Scientist: Which surface of the target, a BrnT family toxin from Luteibacter, does this nanobody cover?

Colleague: A patch of strands, with the loops and helices bordering it. Both the structures and the binding outcomes are computed, not measured.

Scientist: Here is the target: MTGPRFEWDDEKARKNLSKHGITFTSAAEVFKDAWVLEEPDDRDYSEHRHIAIGVANRQTLFVVFTPRGESIRLISARKAARHEFTRYWNNRLLHA

And the starting nanobody, numbered sequentially: QVQLQESGGGLVQAGGSLRVSCAASGRTLSDYANAWFRQAPGKEREFLAAMSVSGRIHYGDSVRGRFTISRDYAKNSVDLQLDGLRPEDTAVYYCAALPSFTRVIPEEGMDYWGQGTQVTVSS

Here is the predicted structure of the unmutated complex.
Amino acid sequence: MTGPRFEWDDEKARKNLSKHGITFTSAAEVFKDAWVLEEPDDRDYSEHRHIAIGVANRQTLFVVFTPRGESIRLISARKAARHEFTRYWNNRLLHA
Amino acid sequence: QVQLQESGGGLVQAGGSLRVSCAASGRTLSDYANAWFRQAPGKEREFLAAMSVSGRIHYGDSVRGRFTISRDYAKNSVDLQLDGLRPEDTAVYYCAALPSFTRVIPEEGMDYWGQGTQVTVSS
């Protein structure tokens, strides 16, 4: 009982891999990053979508997720844009 | 807007246990990062534990190994199990919430606070 369970729609995962080159299995590793940043998704008026910015497989990723009880539902994953990358690393260097 | 209410405080003998709970009305607490703090008279507010939206947990150094944070999704609550209580654990215990989370949870970053519940540990 050391971490959350992950779930996703398989078709969305395949589309995400095609579009962004990121598997959801790889994206889930962001949640093992001790320095992950978690924020509400500005584009989601429902308040249920959240963003995780963190490192997996030597890449800084931007992962959209929704909490589902004890599970995390992955919605999309991509490489962090430059400003997201900078925000993650500034926070980590400031507090490491 | 979320309103937070702590419960479960009381008087307990040293070495005893209590569970304090933080409930929210109108909002799902698991959509927020949640934290517990305490404040004893004449002291600064002290960080105890936090849980992120994704379920990552961090403990303050003074309580590591004795306190356990958890969520009760059915009750829409965040609980703190207080074990091995000592007289110096006597304080008002506060829950707090914020929409974002980093590894560092400073007191000044919390958007919402409960009113607190008193825990008193007698020797």

The first trial changes the binder's Asp31 to Ser in CDR1 and Ser100 to Val in CDR3. Does that help or hurt?

Colleague: Neither, by prediction. Asp31's hydrogen bond to the target's His48 gives way to a backbone bond with His50, and Val100 only grazes the target's Glu39, which serine lay against. The changes may offset each other. The starting design stays.

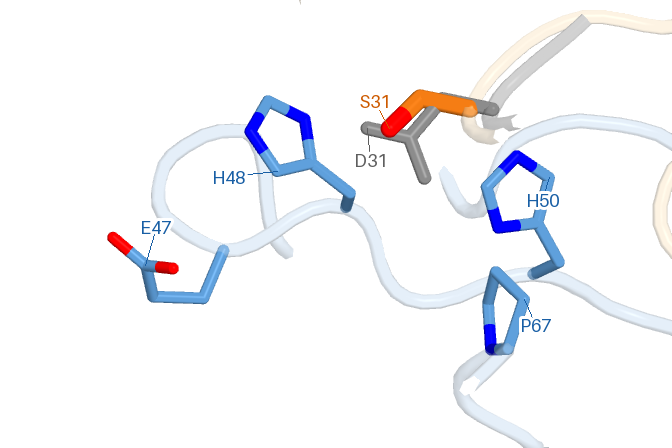
Asp31 to Ser near the target's His48 and His50, with the old side chain gray, the new one orange and target residues blue. Throughout, dashed lines are the polar contacts of just the one model drawn; the discussion ignores those that don't recur across predictions.

Scientist: Is Thr102 to Ser, in CDR3, harmful or helpful to the complex?

Colleague: Roughly neutral in the prediction, so it is not kept. Either residue just brushes the target's Val36, Leu37 and Asn91, so threonine's methyl group probably contributes little.

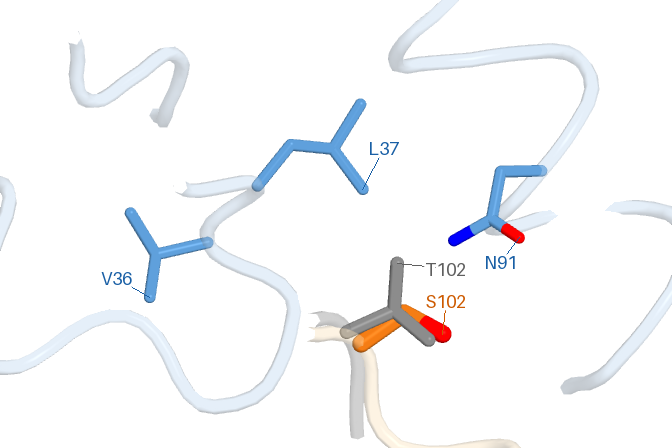
Thr102 to Ser beside the target's Val36, Leu37 and Asn91.

Scientist: After Val53 to Met and Ser54 to Leu, in CDR2, does the binder hold the target more or less avidly?

Colleague: Far less avidly, the prediction suggests, with no reliable placement on the target. Val53 normally nestles against the target's His50, Phe65 and Pro67, while Ser54 meets Phe31 and Phe65, and both hydrogen-bond to Glu38. Larger side chains may not fit, and leucine lacks serine's hydroxyl, but either substitution could be responsible.

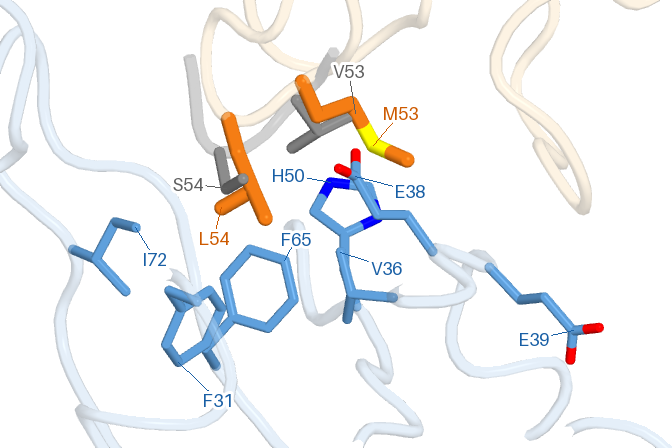
Val53 to Met and Ser54 to Leu among the target's Phe31, Glu38, His50 and Phe65.

Scientist: With Arg56 to Phe in CDR2 and Val104 to Tyr in CDR3, is it a worse binder than the running best?

Colleague: No, it is predicted to bind about the same. Phenylalanine rests on the target's Ala34 as arginine did. Tyr104 reaches the target's His95, whereas valine had no consistent partner, but the pair brings no net gain and is dropped.

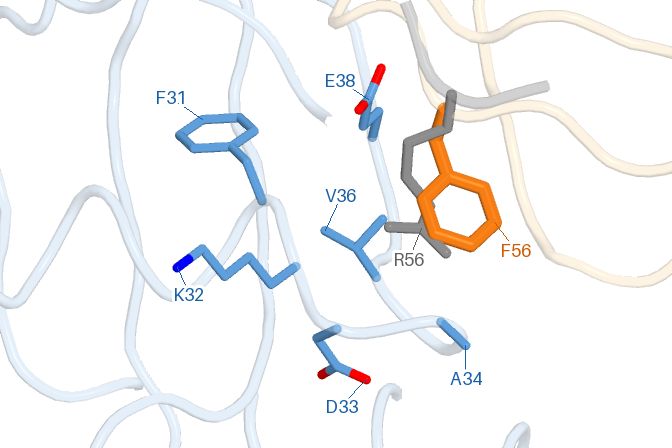
Arg56 to Phe near the target's Asp33, Ala34 and Val36.

Scientist: If the binder carried Val104 to Pro alone, would binding get stronger?

Colleague: Yes, it is expected to, and this becomes the running best. Proline also meets the target's His95, and the backbone of the binder's Arg103 gains a hydrogen bond to the target's Asn91, although Arg56 leaves Ala34. Since tyrosine reached His95 too, the benefit may come from proline's ring holding the loop in a suitable shape.

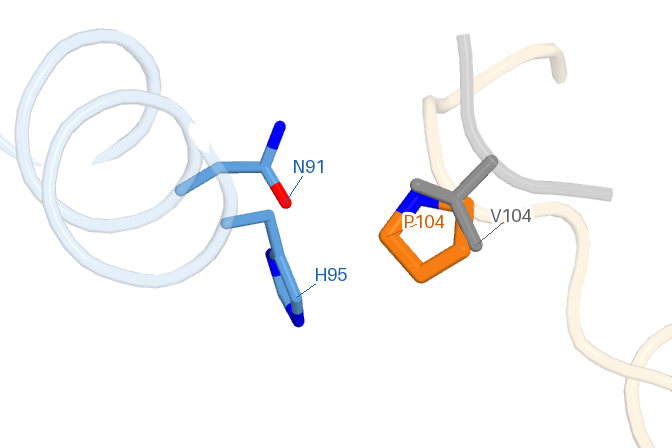
Val104 to Pro beside the target's Asn91 and His95.

Scientist: Do Val53 to Arg and, in CDR3, Phe101 to Tyr help or hurt?

Colleague: They hurt predicted binding. Arg53 adds a hydrogen bond to the target's His50 but loses valine's contact with Pro67. Tyr101 keeps the backbone pairing with the target's Glu38 and also touches Val36. A long, charged residue may suit valine's largely nonpolar site poorly, though this trial cannot separate the substitutions.

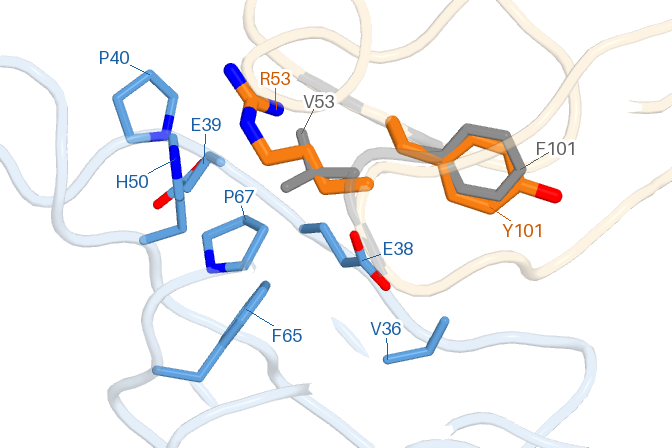
Val53 to Arg and Phe101 to Tyr near the target's Val36, Glu38, His50 and Pro67.

Scientist: Is Arg103 to Pro harmful or helpful?

Colleague: Neither; the modelled effect is roughly neutral, and arginine stays. Proline preserves both the contact with the target's Trp35 and the backbone hydrogen bond to Asn91. That suggests the positive charge is dispensable here.

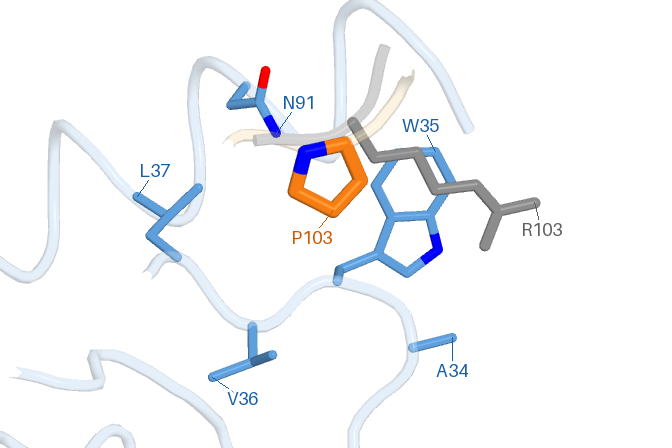
Arg103 to Pro near the target's Trp35 and Asn91.

Scientist: After Asp31 to Glu and, in CDR2, Ser52 to Asn, is binding more or less avid?

Colleague: Less avid, going by the prediction. Glu31 keeps aspartate's contacts with the target's His48. Asn52 touches the target's Glu38 without serine's hydrogen bond, and the binder's Val53 and Phe101 lose their backbone bonds to that residue. New bonds from the binder's Arg56 and Ser100 apparently do not compensate. Asparagine disturbing the Glu38 network is a plausible cause, but it is not tested alone.

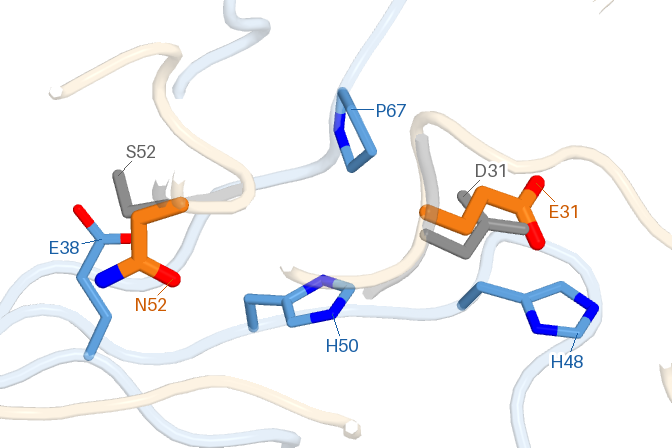
Asp31 to Glu and Ser52 to Asn near the target's Glu38, His48 and His50.

Scientist: Is the binder worse than the running best after Phe101 to Asn?

Colleague: Yes, it is predicted to bind far worse, and no convincing complex emerges. Phe101 pairs backbone to backbone with the target's Glu38. Asparagine could make that bond in principle, so the large ring may be needed to cover the surface or hold the loop in position.

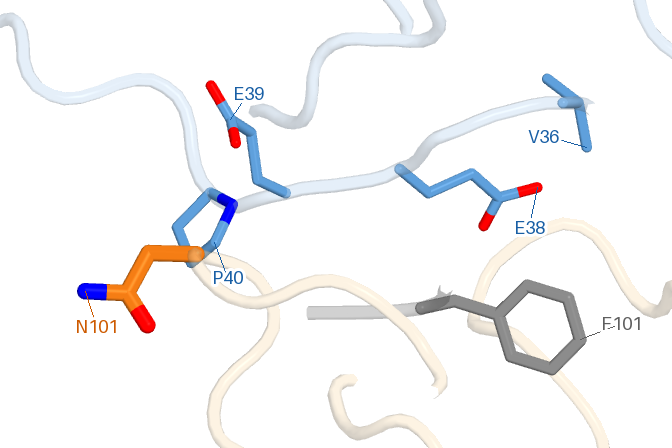
Phe101 to Asn, laid onto the earlier design's pose, near the target's Val36, Glu38 and Pro40.

Scientist: Would Arg103 to Gly make binding stronger?

Colleague: No, predicted binding weakens sharply. The contact with the target's Trp35 disappears, and the hydrogen bond to Asn91 fades to a glancing touch. Arginine and proline both offer carbon atoms to lay against tryptophan. Glycine has no side chain and may also loosen the loop.

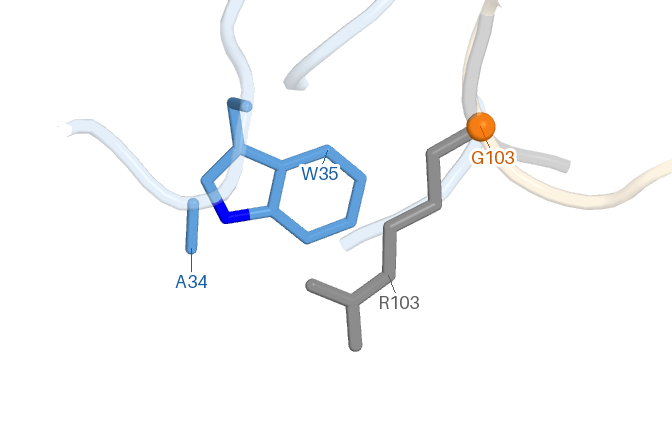
Arg103 to Gly beside the target's Ala34 and Trp35.

Scientist: Does Pro99 to Tyr, in CDR3, help or hurt?

Colleague: It helps predicted binding, and joins Pro104 in the running best. Both residues lie against the target's Pro40, but an aromatic ring offers a broad face that suits proline well. The binder's Ser100 now hydrogen-bonds to the target's Glu39, Ser30 reaches Pro67, and Arg56 returns to Ala34, so some of the gain may come from the loops settling differently.

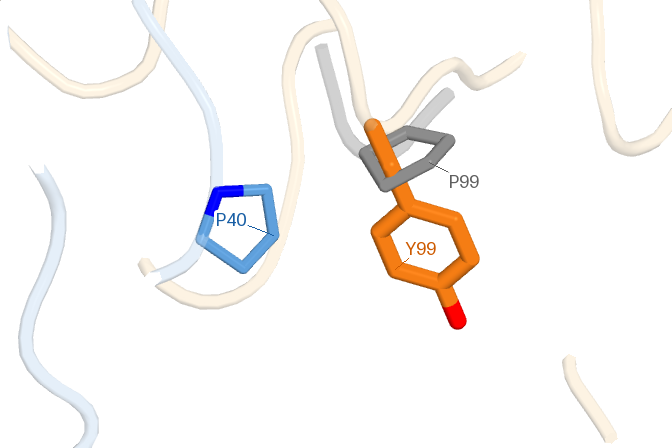
Pro99 to Tyr beside the target's Pro40.

Scientist: Are Ser100 to Gly and Phe101 to Leu harmful or helpful?

Colleague: Very harmful, as modelled. Glycine gives up the hydrogen bond to the target's Glu39. Leucine keeps the backbone pairing with Glu38 but loses phenylalanine's close fit against it, and the binder's Thr102 loses a bond to the target's Asn91. Added flexibility, the missing ring or both could be the cause.

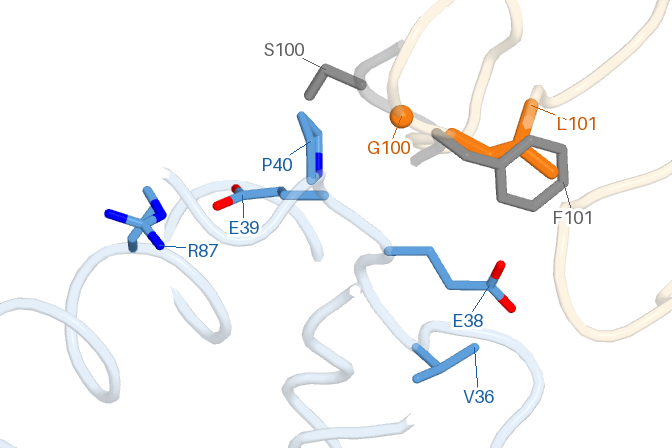
Ser100 to Gly and Phe101 to Leu near the target's Glu38, Glu39 and Pro40.

Scientist: After Ser54 to Asp and Arg103 to Gln, is binding more or less avid?

Colleague: Much less avid, the prediction indicates, and the binder finds no dependable position. Ser54 sits among the target's Phe31, Phe65 and Ile72 while bonding to Glu38, so aspartate would put a negative charge in a greasy spot beside another acid. That seems the likelier problem, though glutamine could also alter the contact with the target's Trp35.

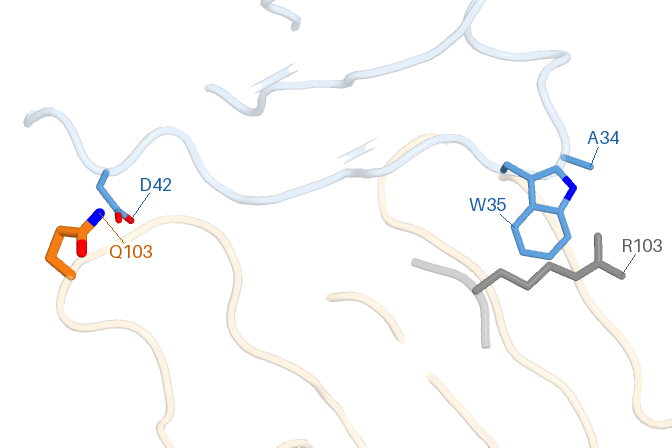
Arg103 to Gln, laid onto the earlier design's pose, near the target's Ala34 and Trp35.

Scientist: With Asp31 to Asn and Ser100 to Tyr, is it a worse binder than the running best?

Colleague: No, it is predicted to bind better, and both substitutions are carried forward. Asp31 by now only skims the target's His48 and His50, and asparagine is similarly peripheral. Tyr100 trades serine's hydrogen bond for contact across the target's Glu39 and Pro40, while the binder's Ser30 and Thr102 lose their links to Pro67 and Asn91. The ring's wider coverage may explain the gain, but neither substitution is isolated.

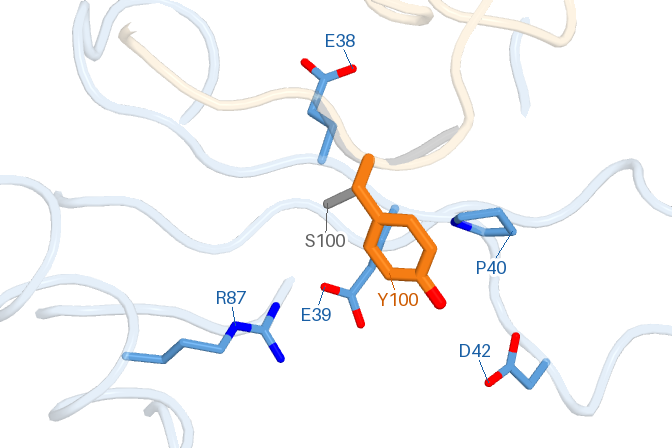
Ser100 to Tyr near the target's Glu38, Glu39 and Pro40.

Scientist: If the binder carried Tyr100 to Lys and Phe101 to Arg, would binding get stronger?

Colleague: No, it is expected to weaken greatly, with no credible bound arrangement. Positive charges might seem to suit the target's Glu38 and Glu39, but they replace rings lying along those residues and Pro40. Shape may matter more here than complementary charge.

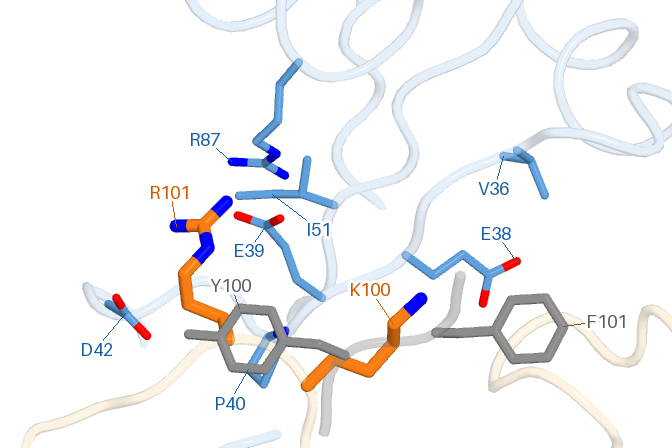
Tyr100 to Lys and Phe101 to Arg, laid onto the earlier design's pose, near the target's Glu38, Glu39 and Pro40.

Scientist: Does Val53 to Lys help or hurt?

Colleague: It hurts predicted binding badly. Like arginine, lysine keeps the backbone bond to the target's Glu38, gains a hydrogen bond to His50 and loses Pro67. This time the substitution stands alone, supporting the idea that compact, nonpolar valine fits better than a long, charged chain.

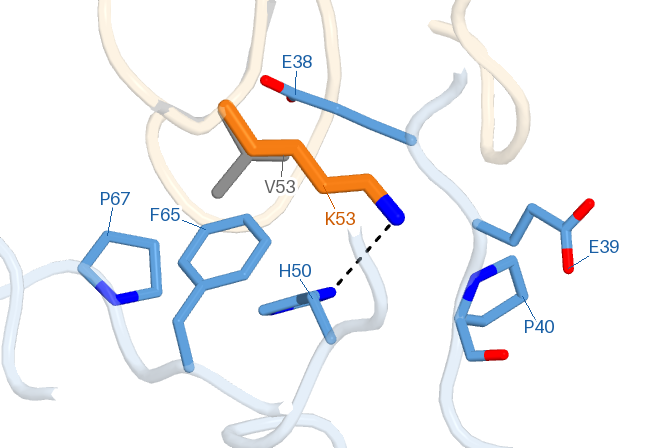
Val53 to Lys near the target's Glu38, His50, Phe65 and Pro67.

Scientist: Which design is best overall?

Colleague: The one combining Asp31 to Asn, Pro99 to Tyr, Ser100 to Tyr and Val104 to Pro. It is predicted to bind far better than the start, with a confidently modelled interface.

Its sequence is: QVQLQESGGGLVQAGGSLRVSCAASGRTLSNYANAWFRQAPGKEREFLAAMSVSGRIHYGDSVRGRFTISRDYAKNSVDLQLDGLRPEDTAVYYCAALYYFTRPIPEEGMDYWGQGTQVTVSS

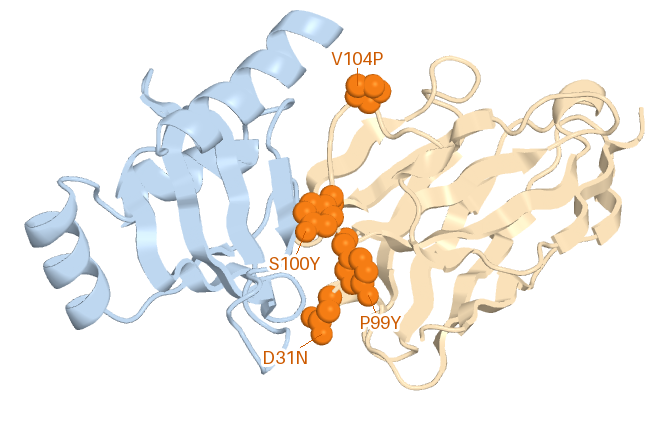
The whole final complex, with the target pale blue, the binder pale orange and side chains that differ from the start as orange spheres.

Scientist: So what does this target want from a binder?

Colleague: The predictions favor keeping hydrogen bonds around the target's Glu38, supplied by the binder's Ser52, Val53, Ser54 and Phe101. In CDR2 that means small serines at 52 and 54, and a compact, nonpolar residue at 53 against the target's His50, Phe65 and Pro67. The binder's Arg56 and framework Tyr73 add contacts at the target's Ala34 and Gly69 respectively, though Tyr73 is never varied.

In CDR3, they favor aromatic rings at 99 to 101 along the target's Glu38 to Pro40, arginine or proline at 103 against Trp35, and proline at 104 beside His95. Binder positions 31, 56 and 102 look more tolerant.

They disfavor long, charged side chains at 53, asparagine at 101 and glycine at 103. On the weaker evidence of paired substitutions, they also argue against enlarging 52 or 54, putting an acid at 54, or trading the CDR3 rings for positive charges.